Designing an antibody Fv against a Flavobacteriaceae HMA domain

The binder covered one side of a small HMA domain-containing protein from Flavobacteriaceae: a loop bearing a cysteine, the helix that follows it, and the neighbouring strands and loops. This surface mixed small polar residues with charges of both signs.

Target sequence: MTHKYKISGMTCNGCRSTVEKALQGVEGVSNVEVNLQNEQAVIEMKQHVPVAKLQQALEETKGSYSIALPLEDEGSSQTI

Starting Fv: VH: EVQLVESGGGLVKPGGSLKLSCAASGFTSEPIMESWVRQTPEKRLEWVAMIIVYKGDIYYPDSVKGRFTISRDNAKNTLYLQMSSLRSEDTAMYYCARDHDEIPFGYWGQGTLVTVSA VL: DIQMTQSPASQSASLGESVTITCLASQTIRKGLAWYQQKPGKSPQLLIYAASKLADGVPSRFSGSGSGTKFSFKISSLQAEDFVSYYCQQAFSDTLTFGGGTKLEIK

In silico complex, binder last:
């Protein structure tokens, strides 16, 4: 199963790589693709992983990153 | 105590090849990303290659794409730049650079000079 | 690719004065900007990352600000060792680009 998330706090490709690695290490996650410009992560899961557990993994990095499901009022009607 | 040391620079004729090395020592963790950056005689800084170590993603600017190849030997903690089809505009001081934790490009080597001249 | 326009190319100032250097990006880079110092004969050294965060060991007289397309770098109370060259660099895209540099000279 695949879910799309908003990622905040990334400023560079090093930040993107750190976020990808942290999310990939979460139990139940099989694949992670992070896009810096779109502020988005596409995560494939073998089993449901709550967003809180994904956020916990980001908090273990040295960066100030956050993850959430997209909100309807982000100023765009596009579905991803 | 941490150190990046470039080597392999020298004088080469147009159309020639060189392979640069960057040996890292004293670091306690693997890098997130490593790059080659050059400084021209006019003191302009130009990025020429980057490798994201985690997945091995590699990036080049158009000016060197197809002519330069970045690679890394993880066991030796050494970064390489294979340069071919060299041109006079490739004359520069070549630096390797590495991230510091999650901070981009916190460490630089001292550089190795490449001169491309007929 | 994202062009970085750095100004001024050179600046004269006296000890104890303050100076400001500007970088303009051709499109938004949010806060993906770094500032480097380069002393003659040496490699660049990171001073500021993420537009405003000081690297470890960098004196507080150095500061950075900005977001989007316009960024400023300020040195307050200039010391003798500060009269060297400075570069901005965006790391927001897959293709990294530097500003043209600013040489700071003592009056």
């Amino acid at each position: 199963m695949t879910h799309k998330y908003k990622i905040s706090g990334m400023t560079c490709n090093g930040c993107r790589s750190t976020v990808e690695k942290a999310l990939q290490g979460v139990e139940g996650v099989s694949n992670v693709e992070v896009n810096l410009q779109n502020e988005q992560a596409v995560i494939e899961m073998k089993q449901h992983v709550p967003v809180a557990k994904l956020q916990q993994a980001l908090e273990e990095t040295k960066g100030s990153y956050s993850i959430a499901l997209p909100l309807e009022d982000e100023g765009s009607s596009q579905t991803i | 105590e941490v150190q990046l040391v470039e080597s392999g620079g020298g004088l080469v004729k147009p159309g020639g090849s060189l392979k640069l090395s960057c040996a890292a020592s004293g670091f306690t963790s693997e890098p997130i990303m490593e790059s080659w950056v050059r400084q021209t005689p006019e003191k302009r800084l130009e990025w020429v290659a980057m490798i994201i170590v985690y997945k091995g993603d590699i990036y080049y600017p158009d000016s060197v794409k197809g002519r330069f190849t970045i690679s890394r030997d993880n066991a030796k903690n050494t970064l390489y730049l294979q340069m071919s089809s060299l041109r006079s505009e490739d004359t520069a001081m070549y630096y390797c650079a590495r991230d510091h934790d999650e901070i981009p490009f916190g460490y630089w080597g001292q550089g190795t000079l490449v001169t491309v001249s007929a | 690719d994202i062009q970085m326009t750095q100004s001024p190319a050179s600046q004269s100032a006296s000890l104890g004065e303050s100076v400001t250097i500007t970088c303009l990006a051709s499109q938004t880079i949010r806060k993906g900007l770094a500032w480097y110092q380069q002393k003659p004969g040496k490699s660049p050294q990171l001073l500021i990352y993420a537009a405003s965060k000081l690297a470890d060991g960098v004196p507080s007289r150095f500061s950075g600000s900005g977001s989007g397309t316009k960024f400023s770098f300020k040195i307050s109370s200039l010391q003798a060792e500060d009269f060297v060259s400075y570069y901005c660099q965006q790391a927001f895209s897959d293709t990294l680009t530097f500003g043209g540099g600013t040489k700071l000279e003592i009056k």

All structures were computed, and every outcome came from comparing predicted interfaces rather than from measurement. Residues are numbered sequentially along each chain, not by an antibody scheme. Binder residues are marked VH or VL, and each step was compared with the parent, the best design up to that point.

Step 1. VL G32Q replaced a CDR-L1 glycine that only grazed target T11. Predicted affinity decreased sharply, and the model could no longer place the Fv with confidence. Glycine has no side chain, so one plausible reading is that the target's loop lay too close to accommodate glutamine.

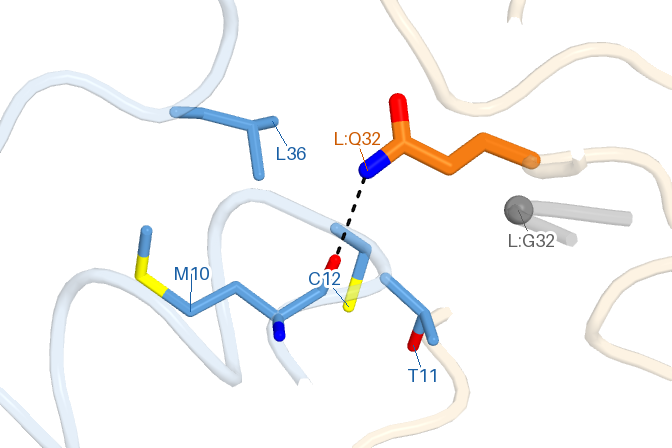
VL G32Q is shown near target M10, T11, C12 and L36, with the old side chain in gray, the new one in orange and target residues in blue. Dashes in these pictures mark polar contacts in a single prediction; some don't hold up in repeat predictions, and the text doesn't count them.

Step 2. VH Y59R changed a CDR-H2 tyrosine in marginal contact with target R16. The variant scored below the parent. The arginine found no lasting partner, and among several shifts nearby, VH K55 lost its hydrogen bond to the backbone of target V32. A positive charge may have been unwelcome near target R16, although no direct repulsion appeared.

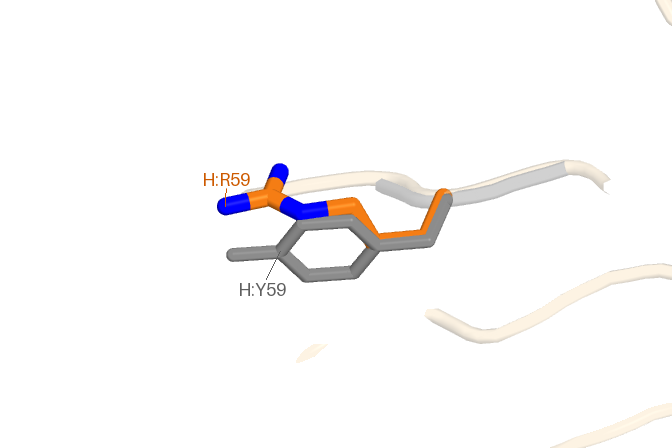
VH Y59R is shown with the old binder laid onto the new pose, and no target residue is close enough to be drawn.

Step 3. VH I32L and VH D57E were made together. In CDR-H1 the isoleucine had rested on target G14, while in CDR-H2 the aspartate had just reached target R16. The pair was predicted to be neutral. The leucine only brushed target G14 and T18. The longer glutamate formed a salt bridge with target R16 but also approached the like charge of target E20, so gains and losses may have cancelled.

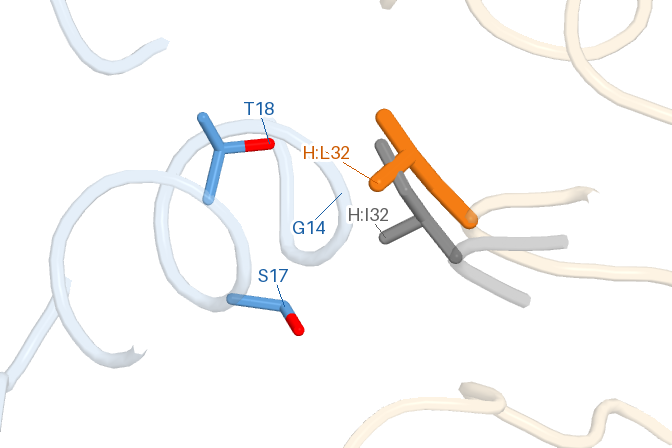
VH I32L is shown with target G14, S17 and T18.

Step 4. This step combined VH M50S, VH Y54E and VL A50N. VH Y54 had lain against target E20 and K21, whereas VH M50 and VL A50 had made slight contact with target N13 and T11, respectively. The modelled interaction became much weaker, with no reliable pose. Exchanging an aromatic ring for an acid beside target E20 could have been costly, but any of the three substitutions might have been responsible.

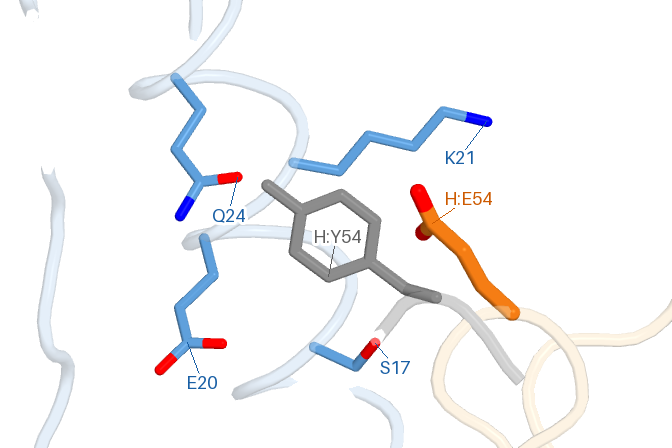
VH Y54E is shown with target S17, E20, K21 and Q24.

Step 5. VH K55N was paired with VL F92Y. The lysine had made a salt bridge with target E20 and a hydrogen bond to the backbone of target V32; the CDR-L3 phenylalanine had packed against target L36 and Q37. Predicted affinity was lower. The tyrosine preserved that packing, while the short, uncharged asparagine lost both of the lysine's bonds. This made VH K55N the likelier cause, though it was not tested alone.

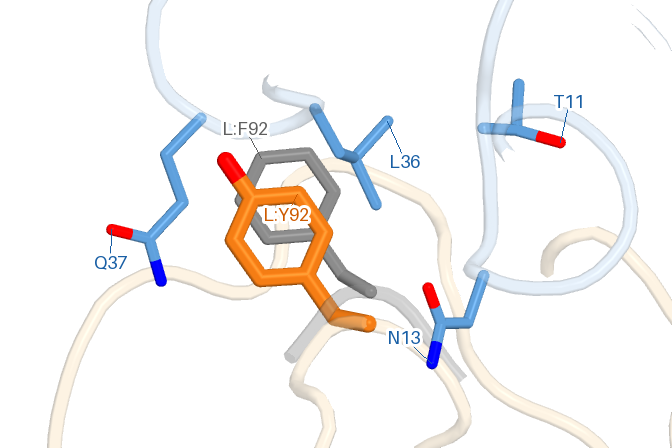
VL F92Y is shown with target T11, N13, L36 and Q37.

Step 6. VH Y54H and VH Y59D altered two CDR-H2 tyrosines, the first packed on target E20 and K21 and the second at the fringe of target R16. The variant scored far below the parent, and its placement on the target was uncertain. Smaller, more polar side chains may have covered the helix less well, but the two effects could not be separated.

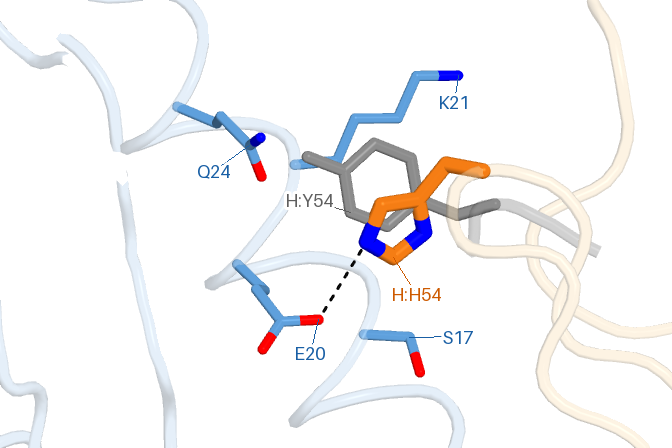
VH Y54H is shown with target S17, E20, K21 and Q24.

Step 7. VH I52D put an acid in place of a CDR-H2 isoleucine that had leaned on target N13. Predicted affinity increased, and this variant became the parent. The aspartate formed a salt bridge with target R16 and a hydrogen bond with target S17, while VH M33 took up packing against target N13. Matching these polar helix residues apparently outweighed both the nearby negative charge of target E20 and the loss of the bond from VH K55 to target V32.

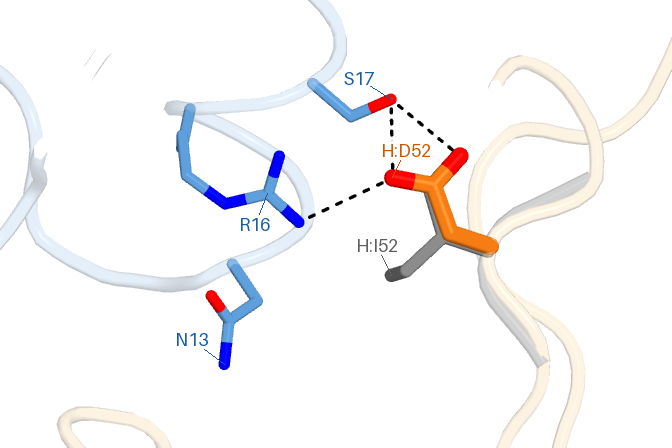
VH I52D is shown with target N13, R16 and S17.

Step 8. VL A50H enlarged a CDR-L2 alanine that sat against target T11. The substitution was predicted to be strongly deleterious. The histidine did form a hydrogen bond with target T11, but VH Y54, across the interface, lost its packing on target E20. The ring may have been too bulky for the site, nudging the whole Fv out of position.

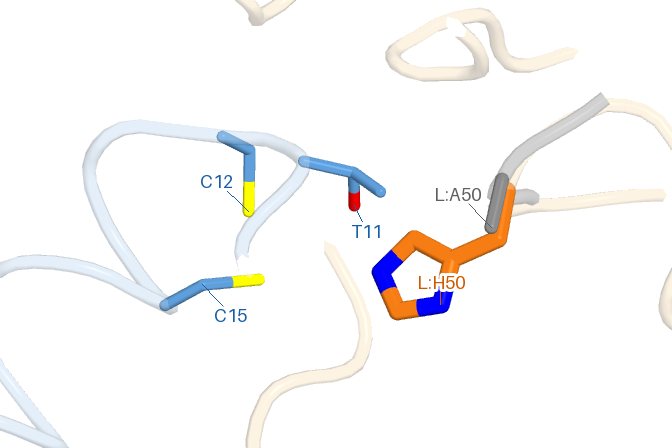
VL A50H is shown with target T11, C12 and C15.

Step 9. VH I32L was now made alone, again replacing the isoleucine that rested on target G14. Predicted affinity was essentially unchanged, and the parent was retained. The leucine packed against target T18 instead, while VH M33 lost contact with target G14 and VH Y54 with target E20. Either aliphatic isomer seemed able to serve along this stretch of helix.

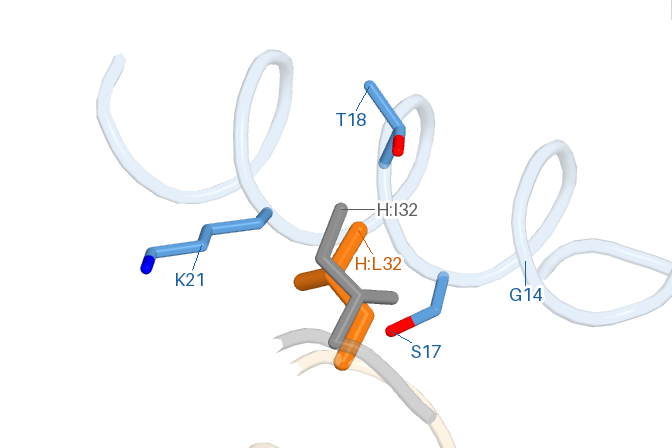
VH I32L is shown with target G14, S17, T18 and K21.

Step 10. VH Y54P was combined with VL R30F. The tyrosine had covered target E20 and K21. The CDR-L1 arginine had donated hydrogen bonds to the backbone of target L36 and Q37 and lain against target E39. Predicted affinity fell steeply, and no dependable pose emerged. A phenylalanine side chain cannot donate such bonds, and proline restricts a loop's backbone, so either substitution could have done the damage.

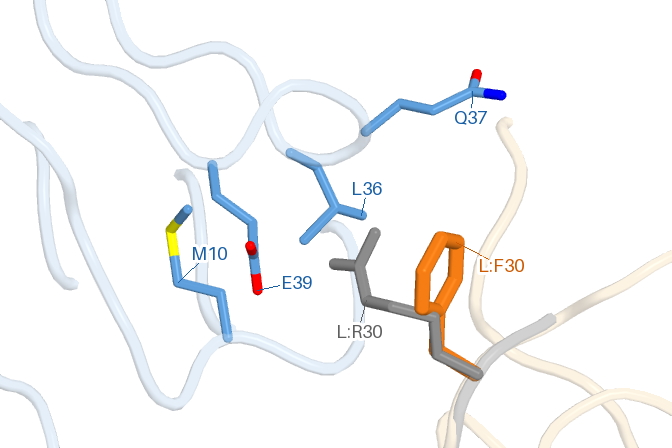
VL R30F is shown with target M10, L36, Q37 and E39.

Step 11. VH D57T in CDR-H2 and VH H100D in CDR-H3 replaced two residues with no consistent target contact. The modelled interaction got stronger, and both were carried forward. The threonine remained unengaged, but the new aspartate formed a salt bridge with target K62, while VH E102 gave up contacts with target T18 and G63. The new charge pair was a plausible source of the gain, although removing the acid at VH 57 might also have helped.

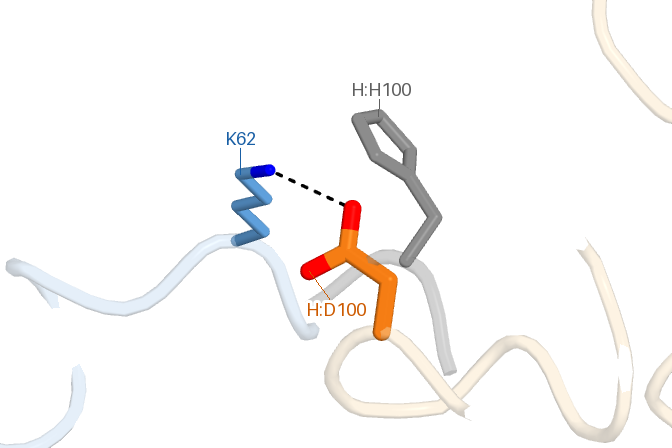
VH H100D is shown with target K62.

Step 12. VH I32L, VH D101G and VH I103R were introduced together. VH I32 had touched target G14, and VH I103 had had no regular partner. VH D101 had been extensively engaged, with hydrogen bonds to target T18 and Y65 and to the backbone of target K62 and G63. The variant scored above the parent and replaced it. The leucine packed on target S17, the glycine lay lightly against target C12, G14, C15 and T18, and the arginine made no steady contact. VH D52 lost its bond to target S17, and VH K55 its salt bridge with target E20. These contacts did not explain the gain. Glycine may have let CDR-H3 settle without burying a charge, but no variant isolated that effect.

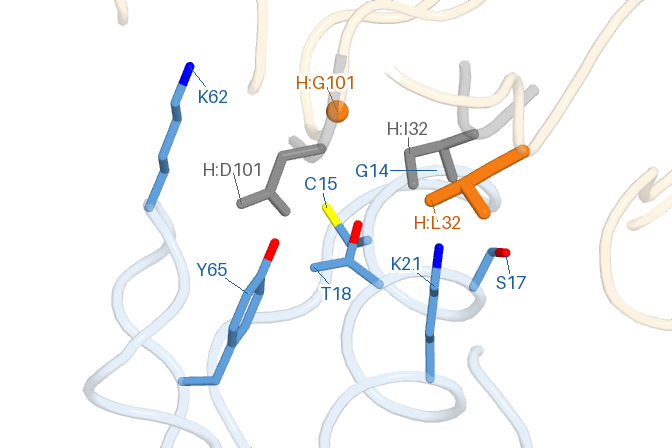
VH D101G and VH I32L are shown with target G14, C15, S17, T18, K21, K62 and Y65.

Step 13. VL A91R lengthened a CDR-L3 alanine that packed against target C12. Predicted affinity decreased. The arginine still touched target C12, and packing was even added elsewhere, at target Q24 and L36, so the contacts offered no clear cause. A large charged group with no acidic partner may simply have suited the site less well than a methyl group.

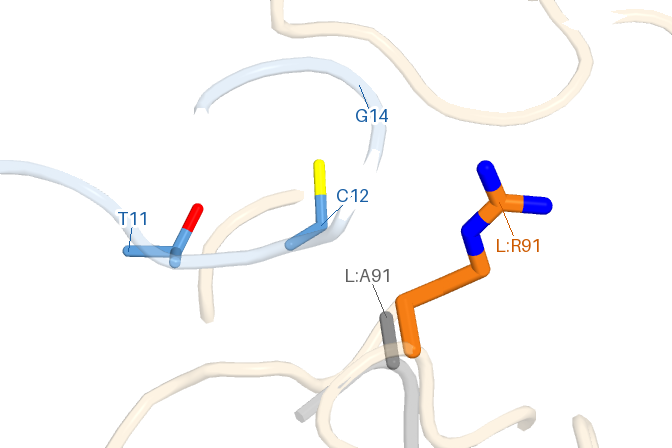
VL A91R is shown with target T11, C12 and G14.

Step 14. VL G32Q was repeated on the current parent, whose glycine still only skimmed target T11. Predicted affinity was much lower. This time the glutamine could be seen packing on target T11 and hydrogen bonding to the backbone of target M10. Those additions did not account for the result, but two large losses from the same substitution suggested that the position needed the small size or backbone freedom of glycine.

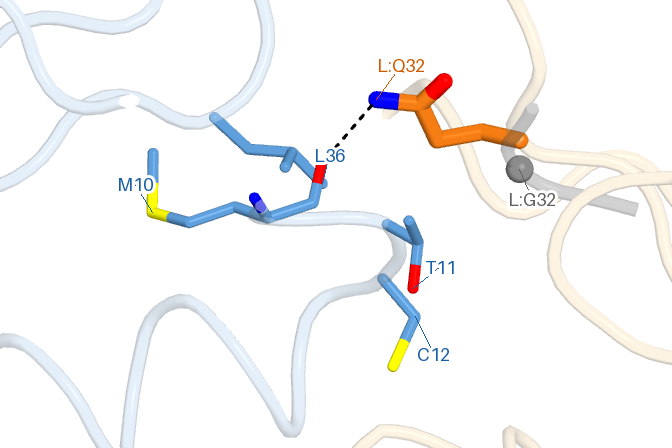
VL G32Q is shown with target M10, T11, C12 and L36.

Step 15. VH Y54F accompanied VH K55R. In this parent the tyrosine packed on target K21, and the lysine bonded to the backbone of target V32 and paired with target E33. The variant scored about level with the parent and was not kept. The phenylalanine spread across target E20, K21 and Q24. The arginine paired with target E20 and bonded to the backbone of target V34, but came near the positive charge of target R16. Both substitutions conserved the character of the side chain, which probably let one set of contacts stand in for another.

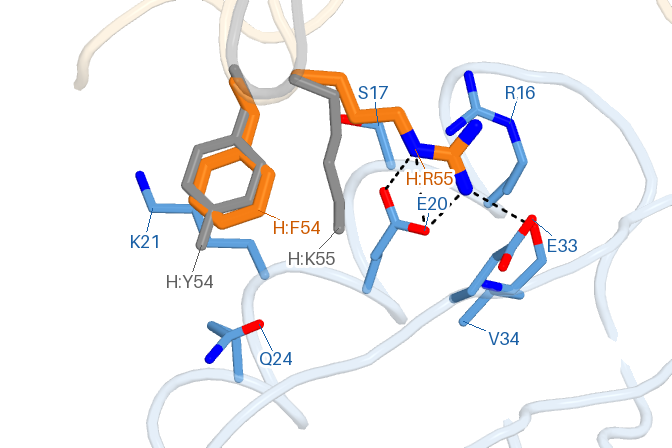
VH K55R and VH Y54F are shown with target R16, S17, E20, K21, Q24, E33 and V34.

Step 16. VH Y54F was next paired with VH E102P. The tyrosine had rested on target K21, and the CDR-H3 glutamate had only loosely touched target T11, C12, C15, G63 and Y65. The combination was predicted to be neutral, so the parent stayed. The phenylalanine again covered target E20, K21 and Q24, and the proline's contacts were similarly light. Together with step 15, this suggested that the hydroxyl of VH Y54 was dispensable.

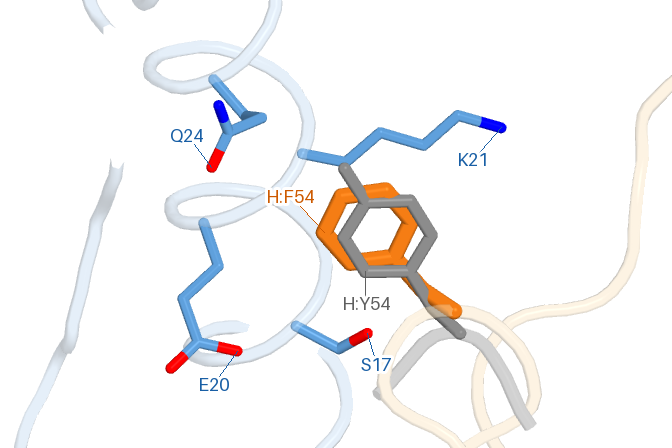
VH Y54F is shown with target S17, E20, K21 and Q24.

Step 17. VH M33L was made with VL R30K. The CDR-H1 methionine had packed against target N13 and S17, while the arginine had bonded to the backbone of target L36 and Q37 and formed a salt bridge with target E39. The modelled interaction weakened greatly. The leucine kept the methionine's partners, whereas the lysine kept only the salt bridge, and VL A91 lost its packing on target C12. Arginine's broad guanidinium group can bond in several directions at once, so its loss was a likely cause, although a poorer fit of the branched leucine could not be excluded.

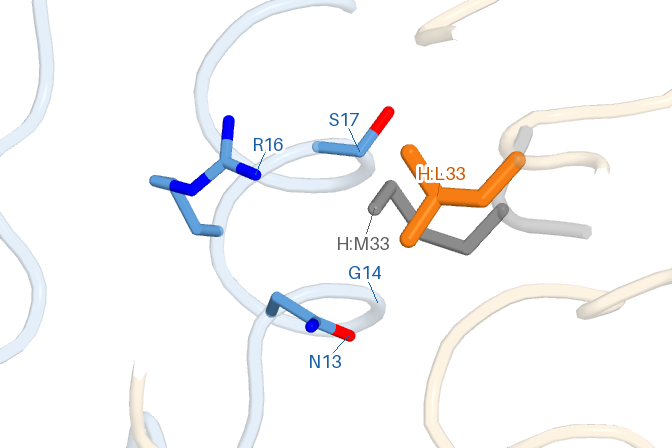
VH M33L is shown with target N13, G14, R16 and S17.

The best design was the parent produced in step 12. It carried I32L, I52D, D57T, H100D, D101G and I103R, all in VH, had a confidently modelled interface, and scored far above the starting Fv.

Final Fv: VH: EVQLVESGGGLVKPGGSLKLSCAASGFTSEPLMESWVRQTPEKRLEWVAMIDVYKGTIYYPDSVKGRFTISRDNAKNTLYLQMSSLRSEDTAMYYCARDDGERPFGYWGQGTLVTVSA VL: DIQMTQSPASQSASLGESVTITCLASQTIRKGLAWYQQKPGKSPQLLIYAASKLADGVPSRFSGSGSGTKFSFKISSLQAEDFVSYYCQQAFSDTLTFGGGTKLEIK

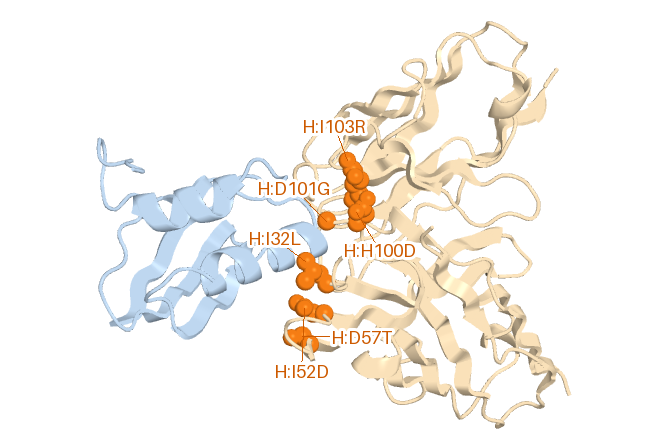
The final complex is shown with the target in pale blue, the binder in pale orange and the side chains that differ from the start as orange spheres.

Along the target's helix, the predictions favored an acid at VH 52 facing target R16, the only gain traced to a single substitution. Around it they supported isoleucine or leucine at VH 32, methionine at VH 33 against target N13 and S17, and tyrosine or phenylalanine at VH 54 over target K21. VH 55 appeared to need a long basic side chain able to reach target E20 or E33 and the strand backbone. In CDR-H3, aspartate at VH 100 and glycine at VH 101 belonged to favorable combinations, although the salt bridge to target K62 did not persist in the final model.

On the VL side, the predictions favored retaining R30 against target L36, Q37 and E39, an aromatic residue at VL 92 beside target Q37, and the backbone hydrogen bond from VL S93 to target N13. Next to target T11 and C12, they preferred the small residues VL G32, A50 and A91. The changes to avoid were bulkier side chains at those three positions, even ones that added a hydrogen bond, and arginine at VH 59. Removing the benzene ring at VH 54 or the arginine at VL 30 also looked risky, though both were tested only alongside other substitutions.